Client: A tyrosine on my target, a nuclease from Saccharibacter floricola, touches several residues of my starting minibinder.
The target: MQNKPHPLTIIARKYNITMTPHELETILTEIGLSNSALARHVNRSEGNVRQWRKGVSKIPDDVAEWLREYHYFFQKNPPPQRKG
The minibinder: SPSPAAAAFEAERRRPLREMMEVAASPAISQSPEELQRGLERLKELIRRLKAIAEEQVRQGVDPAGSESAVEDAEQLLAELQQ

Structure prediction before any mutation:
């Protein structure tokens, strides 16, 4: 498996594009991560996640990068759906 | 360090690039042909905005390489989403 970064990760790094609360909310809604689940994955507190979603504190760049890459994988590999 | 004019153009291109990232993050772009087409058209508009920034840099005598690089990276993103 290749460890190529997603084009969005390349753009974010190269042009210094920080993750906004809006982008965070959109990603979390699509992939279905709760505040507690996100906090566990990135080894932070739920309070940190709430502050990020409110725009009170900056979303750490490592968290943003992980979320963008995880979200890209999710979009390319959507969960199976029941027919009907 | 970049001149004040070059720094201003660098800051100016961040907004369309950020908007592109938000369009690409939308779940609708991967689930509906109509929403995919709307997202692709939005990305094309944002690429036009980056090109306009590069053109204005040329008119002002500011090296447009950073904005031209942004256009190339944005076109690569557009191509990736069209697959």
């Amino acid at each position: 498996m290749q460890n190529k970064p997603h084009p969005l990760t390349i753009i974010a790094r190269k042009y210094n594009i920080t993750m906004t609360p809006h982008e965070l909310e959109t990603i979390l809604t699509e992939i279905g991560l709760s505040n507690s689940a996100l906090a566990r994955h990135v080894n932070r507190s739920e309070g940190n996640v709430r502050q990020w979603r409110k725009g009170v504190s900056k979303i750490p760049d490592d968290v943003a990068e992980w979320l963008r890459e995880y979200h890209y994988f999710f979009q390319k590999n959507p969960p199976p759906q029941r027919k009907g | 360090s970049p001149s004040p004019a070059a720094a201003a153009f660098e800051a100016e291109r961040r907004r369309p690039l950020r908007e592109m990232m938000e369009v690409a993050a939308s779940p609708a772009i991967s689930q509906s042909p109509e929403e995919l087409q709307r997202g692709l058209e939005r990305l094309k508009e944002l690429i036009r905005r980056l090109k306009a920034i590069a053109e204005e840099q040329v008119r002002q005598g500011v090296d447009p390489a950073g904005s031209e690089s942004a256009v190339e990276d944005a076109e690569q993103l557009l191509a990736e989403l069209q697959q």

Consultant: That is target Y15, near a nonpolar patch formed by L8, I11 and I17. The binder covers this area with its first and fourth helices. Every structure and binding effect we discuss is a model's prediction, presumably reasonable but never measured.

Client: What does the first round, R14E+D73N, do to the binder?

Consultant: R14 rests on target I17, while D73 forms a salt bridge with target K14 and a hydrogen bond with Y15. Predicted affinity is far lower, and no reliable binding mode emerges. Asparagine cannot form that salt bridge, but the charge reversal could also be responsible.

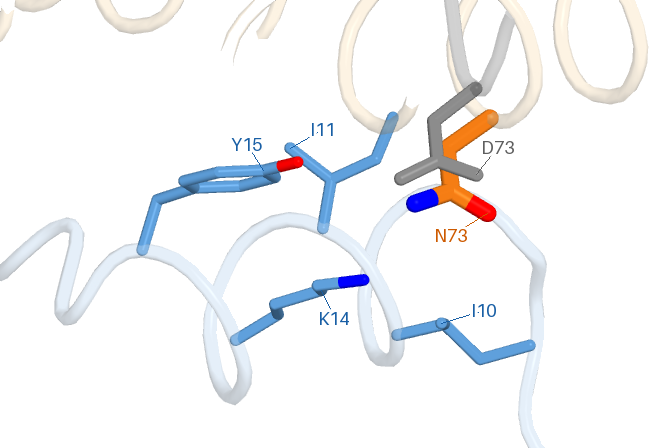
D73N near target K14 and Y15, with the old side chain gray, the new one orange and target residues blue. In every panel, a dashed line is a polar contact in that particular model; the text counts only contacts that most of the models share.

Client: And M21I+L36H?

Consultant: M21 lies against target L8, A12, I17 and R68; L36 has no stable contact. The pair ranks higher and becomes the incumbent, the design that further mutations build on. I21 trades target R68 for I11, and binder R18 gains a hydrogen bond to target T18. A branched side chain may suit the patch, though H36 could contribute indirectly.

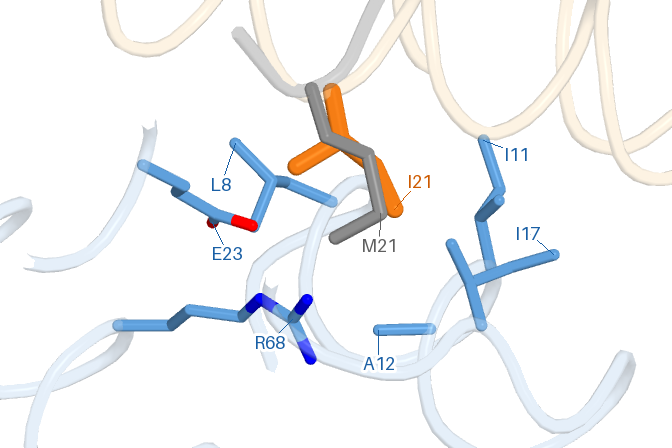
M21I among target L8, I11, A12 and I17.

Client: What about A24V+L43I?

Consultant: A24 only grazes target L8 and Q75, and L43 is off the interface. This outperforms the incumbent in silico, so both mutations stay. V24 packs against target L8 and makes a backbone hydrogen bond with Q75, plausibly filling space alanine leaves empty. I43 still makes no contact.

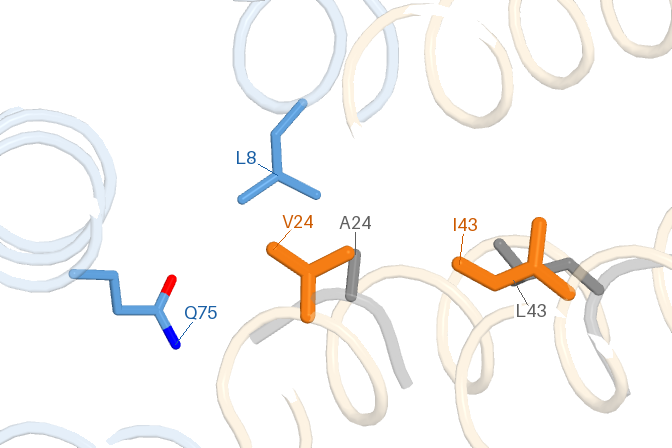
A24V+L43I, with target L8 and Q75.

Client: Next is R49E+A65G.

Consultant: Neither residue has a lasting target contact. The ranking is essentially unchanged, and the incumbent stays. The replacements make no contacts either, and binder R14 loses a hydrogen bond to the target Y15 backbone at no evident cost.

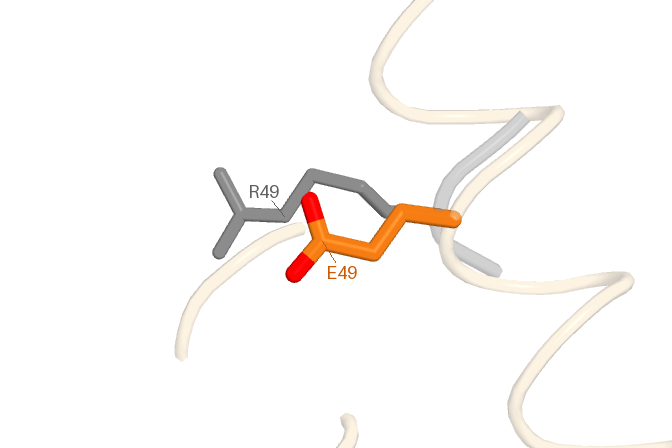
R49E, with no target residue close enough to draw.

Client: How does V24T+A70Y fare?

Consultant: V24 sits on target L8, and A70 lies against Y15 with a backbone hydrogen bond. It ranks far worse. T24 loses the L8 packing, and Y70 still touches Y15 but without the bond. A hydroxyl on the nonpolar patch and a bulky ring replacing a methyl are both plausible costs.

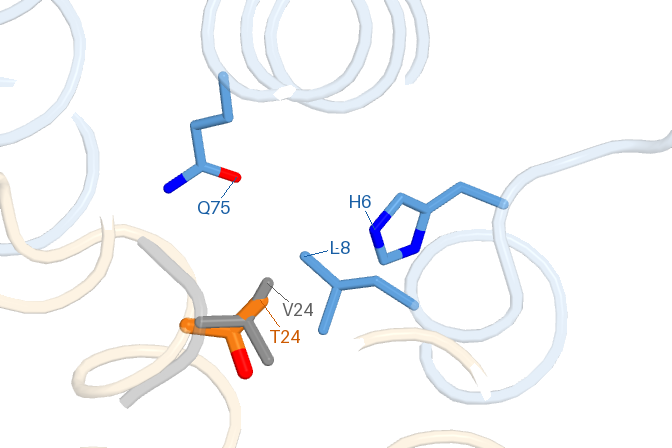
V24T beside target L8 and Q75.

Client: And A5L+E10L+E68R?

Consultant: None of the three steadily touches the target. Predicted affinity is lower, so they are dropped. The binder docks differently, although the new side chains also stay clear of the target; the contacts do not explain why.

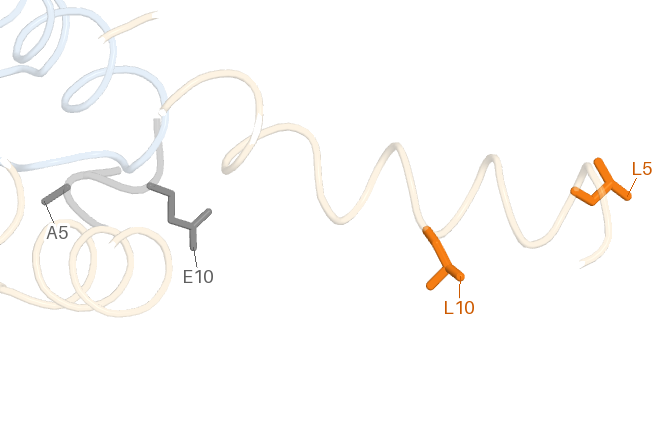
E10L and A5L, with the old binder overlaid on the new pose and no target residue in range.

Client: What happens with I29V+L77E?

Consultant: I29 brushes target Q75, while L77 packs against P7, L8 and I11. The variant underperforms in silico. Both positions lose contact and the pose changes, probably because a charged glutamate is a poor partner for those nonpolar residues.

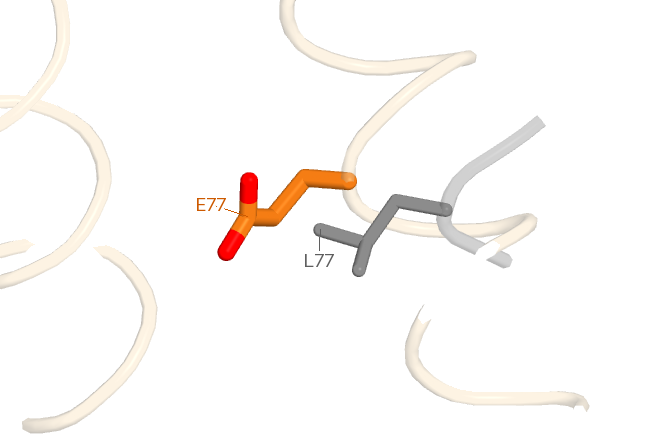
L77E, with the old binder overlaid on the new pose and no target residue in range.

Client: Then V24I+D73A?

Consultant: V24 covers target L8, and D73 holds K14 and Y15. This one ranks much lower. I24 keeps valine's contacts, but A73 touches only target I11, and binder S69 loses hydrogen bonds to K14 and Y15. That broken polar network is the likelier cause.

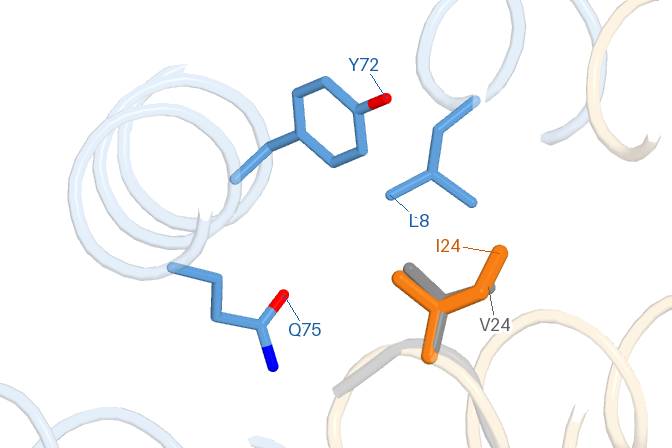
V24I with target L8, Y72 and Q75.

Client: What of I21W+G66M?

Consultant: I21 nestles among target L8, I11, A12 and I17; G66 hardly reaches Y15. Predicted affinity is much lower. W21 leaves I11 and I17 and hydrogen-bonds to target E23, while M66 meets Y15. Binder L17 and V24 lose contacts too, suggesting that the added bulk disturbs the fit.

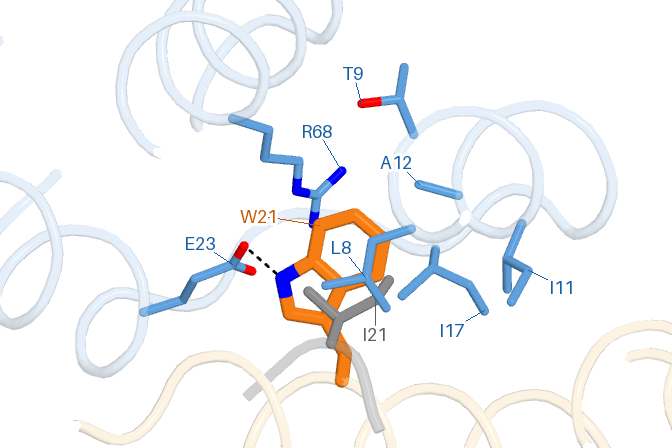
I21W with target L8, A12, E23 and R68.

Client: And S69I+A74Y?

Consultant: S69 hydrogen-bonds to target K14 and Y15, and A74 skims I11. The pair underperforms badly in silico. Without a hydroxyl, I69 loses those bonds. Y74 packs on target I11 while binder L17 loses it, so crowding may add to the damage.

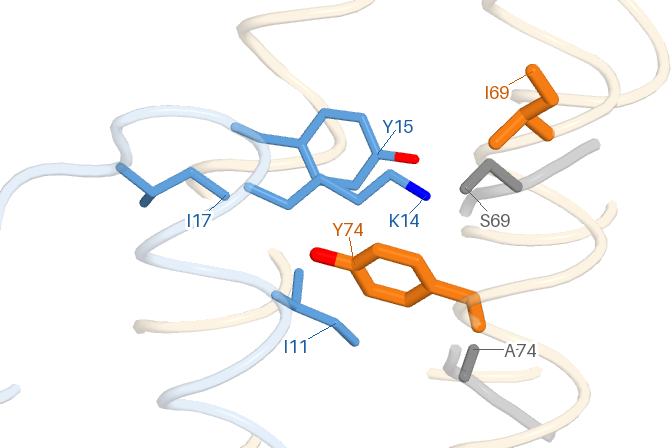
S69I+A74Y with target I11, K14 and Y15.

Client: What about I21V+I29L?

Consultant: I21 contacts target L8, I11, A12 and I17, and I29 just reaches Q75. The result is roughly a tie, leaving the incumbent in place. V21 keeps only L8 and I17, and L29 makes no stable contact. Position 21 apparently tolerates a smaller branched side chain.

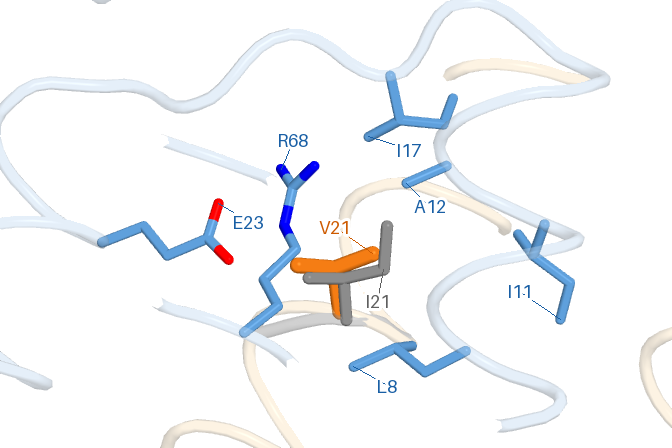
I21V among target L8, I11, A12 and I17.

Client: How does R18Q+D73E do?

Consultant: R18 lies along target I17 and T20 and hydrogen-bonds to T18; D73 pairs with K14 and Y15. It ranks lower. Q18 retains only I17, and E73 keeps the salt bridge but not the hydrogen bond to Y15. Charge alone may be insufficient at 73, though the lost arginine contacts could equally matter.

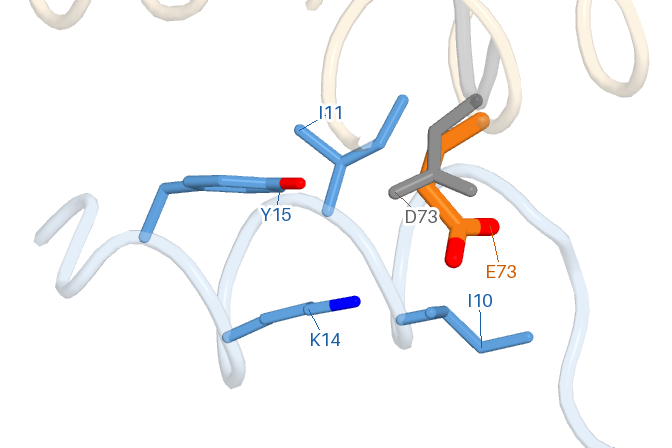
D73E beside target I11, K14 and Y15.

Client: And R18K+A70R?

Consultant: R18 spans target I17, T18 and T20, and A70 sits against Y15. Predicted affinity is far lower, with no dependable pose to inspect. Lysine lacks arginine's broad hydrogen-bonding head, and position 70 may have no room for a long side chain.

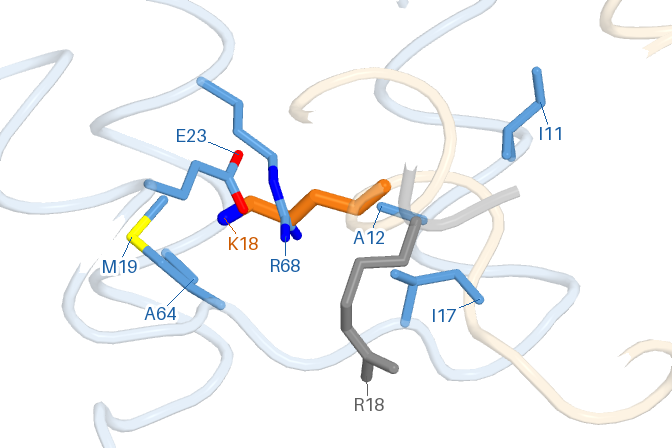
R18K near target I17 and E23, with the variant overlaid on the earlier pose.

Client: Next, I21R+V24M.

Consultant: I21 and V24 both cover target L8, with I21 also on I11, A12 and I17. The variant ranks far worse. The pose shifts: R21 retains only I17, and M24 takes over isoleucine's partners. The binder may be sliding to keep a charge off the nonpolar patch.

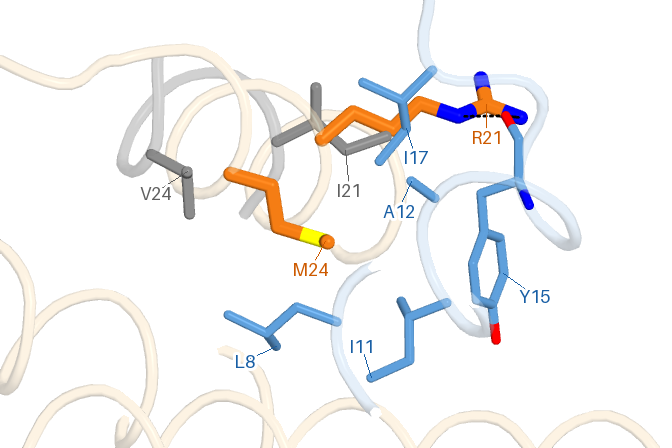
I21R+V24M with target L8, I11, A12 and I17, the old binder overlaid on the new pose.

Client: What about E22H+A70V+L77W?

Consultant: E22 grazes target T20 and H22, A70 meets Y15, and L77 covers P7, L8 and I11. Together the mutations underperform heavily in silico, and the model finds no convincing pose. Enlarging two closely packed residues is a plausible cause, but the three effects cannot be separated.

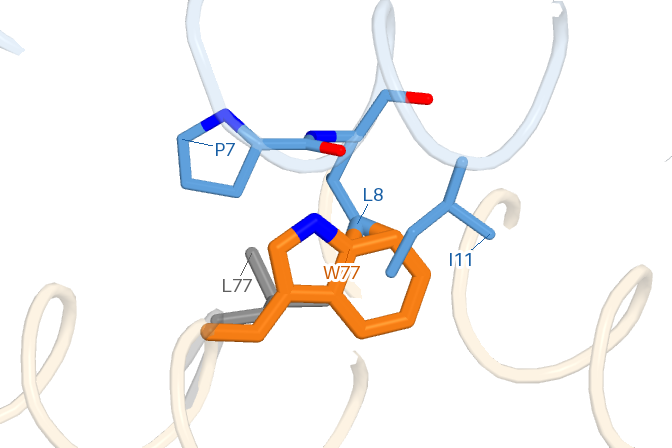
L77W with target P7, L8 and I11.

Client: And A74N+E80D?

Consultant: A74 lightly touches target I11, while E80 rests on P7 and hydrogen-bonds to Y72. Predicted affinity ends up much lower, and the placement is too uncertain to read. Aspartate may fall short of Y72, or asparagine may sit poorly beside nonpolar I11.

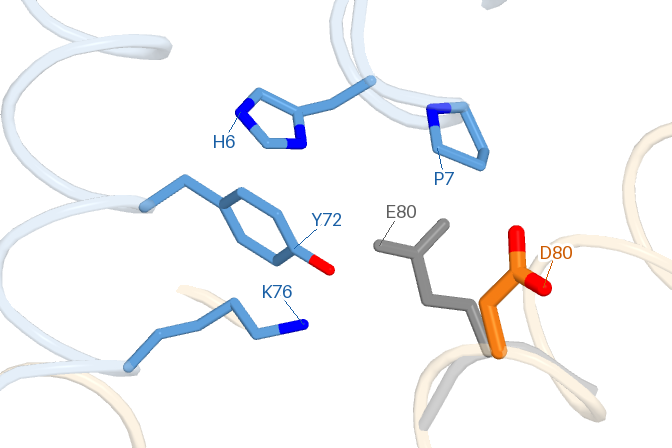
E80D near target P7 and Y72, with the variant overlaid on the earlier pose.

Client: What comes of M20I+E35G+Q76D?

Consultant: Only Q76 has a steady contact, with target P7. The trio ranks better and becomes the incumbent. None of the new residues holds the target, and binder I21 loses target L8. However, binder V24 gains target Y72, and binder S26 and S30 engage target Q75. The binder may seat itself better there, but no single mutation can be credited.

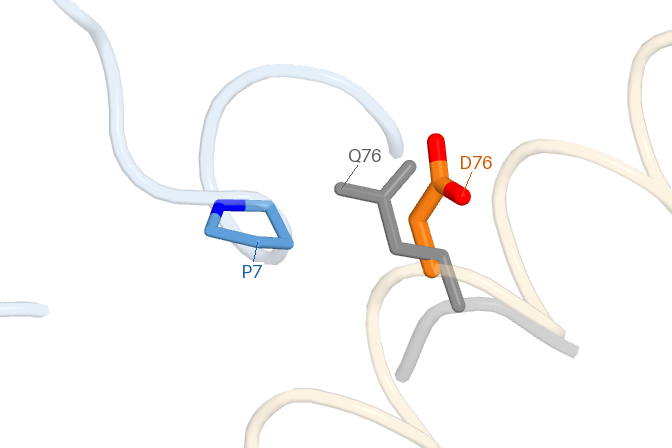
Q76D beside target P7.

Client: Then P27N+L81A?

Consultant: P27 leans on target E30, and L81 on target Y72. This ranks far lower. Both contacts disappear and the binder adopts another pose, suggesting that one or both help position it.

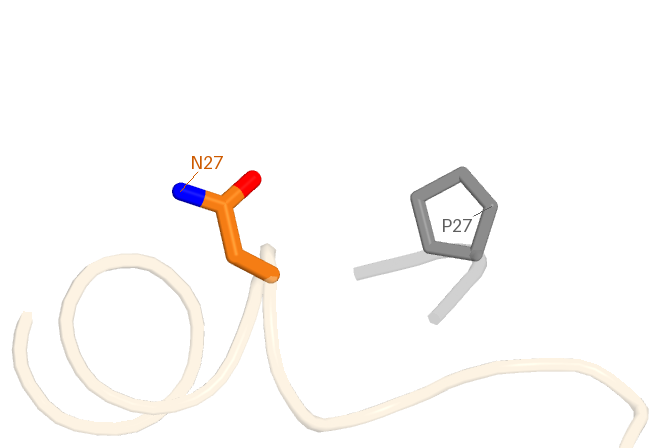
P27N, with the old binder overlaid on the new pose and no target residue in range.

Client: And L17F+L77F?

Consultant: L17 packs against target I11, Y15 and I17, and L77 against P7, L8 and I11. Predicted affinity is far lower. The rings keep those partners, but binder I21 loses target I11 and binder S69 loses its bonds to Y15. The extra bulk probably displaces neighboring contacts.

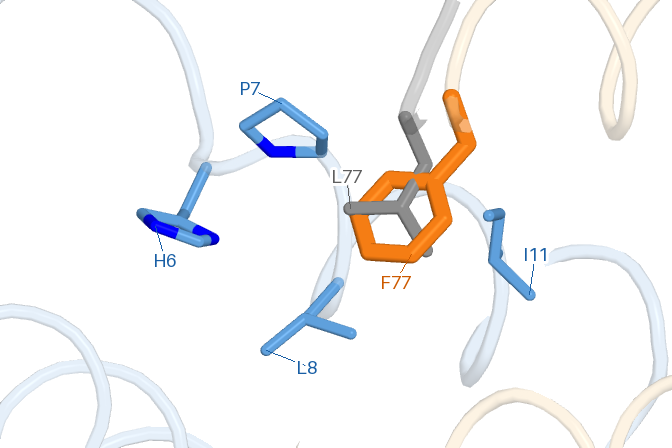
L77F with target P7, L8 and I11.

Client: Which design is best overall?

Consultant: The incumbent carrying M21I+L36H, A24V+L43I and M20I+E35G+Q76D. It ranks far higher than the start, with a confidently predicted interface.
Its sequence: SPSPAAAAFEAERRRPLREIIEVVASPAISQSPEGHQRGLERIKELIRRLKAIAEEQVRQGVDPAGSESAVEDAEDLLAELQQ

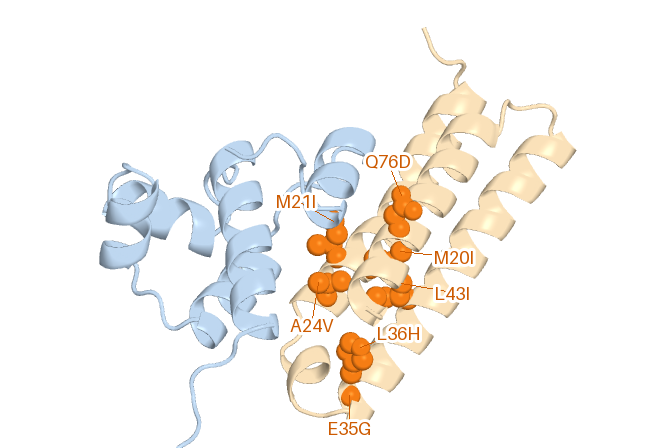
The final complex, target pale blue and binder pale orange, with side chains that differ from the start as orange spheres.

Client: So what does this target want?

Consultant: The predictions favor medium-sized aliphatic side chains over target L8, I11 and I17: binder leucines at 17 and 77, isoleucine or valine at 21, and valine at 24. Around target K14 and Y15, they favor a hydroxyl at binder 69, a small alanine at 70 and aspartate at 73. Binder R14 and R18 cover target I17, while P27 and L81 meet target E30 and Y72 at the edges.

Because the mutations come in groups, individual preferences remain inferences. The predictions argue against aromatic bulk or charge on the nonpolar patch, larger residues at binder 70 and 74, and changes that break the hydrogen bonds to target Y15's side chain.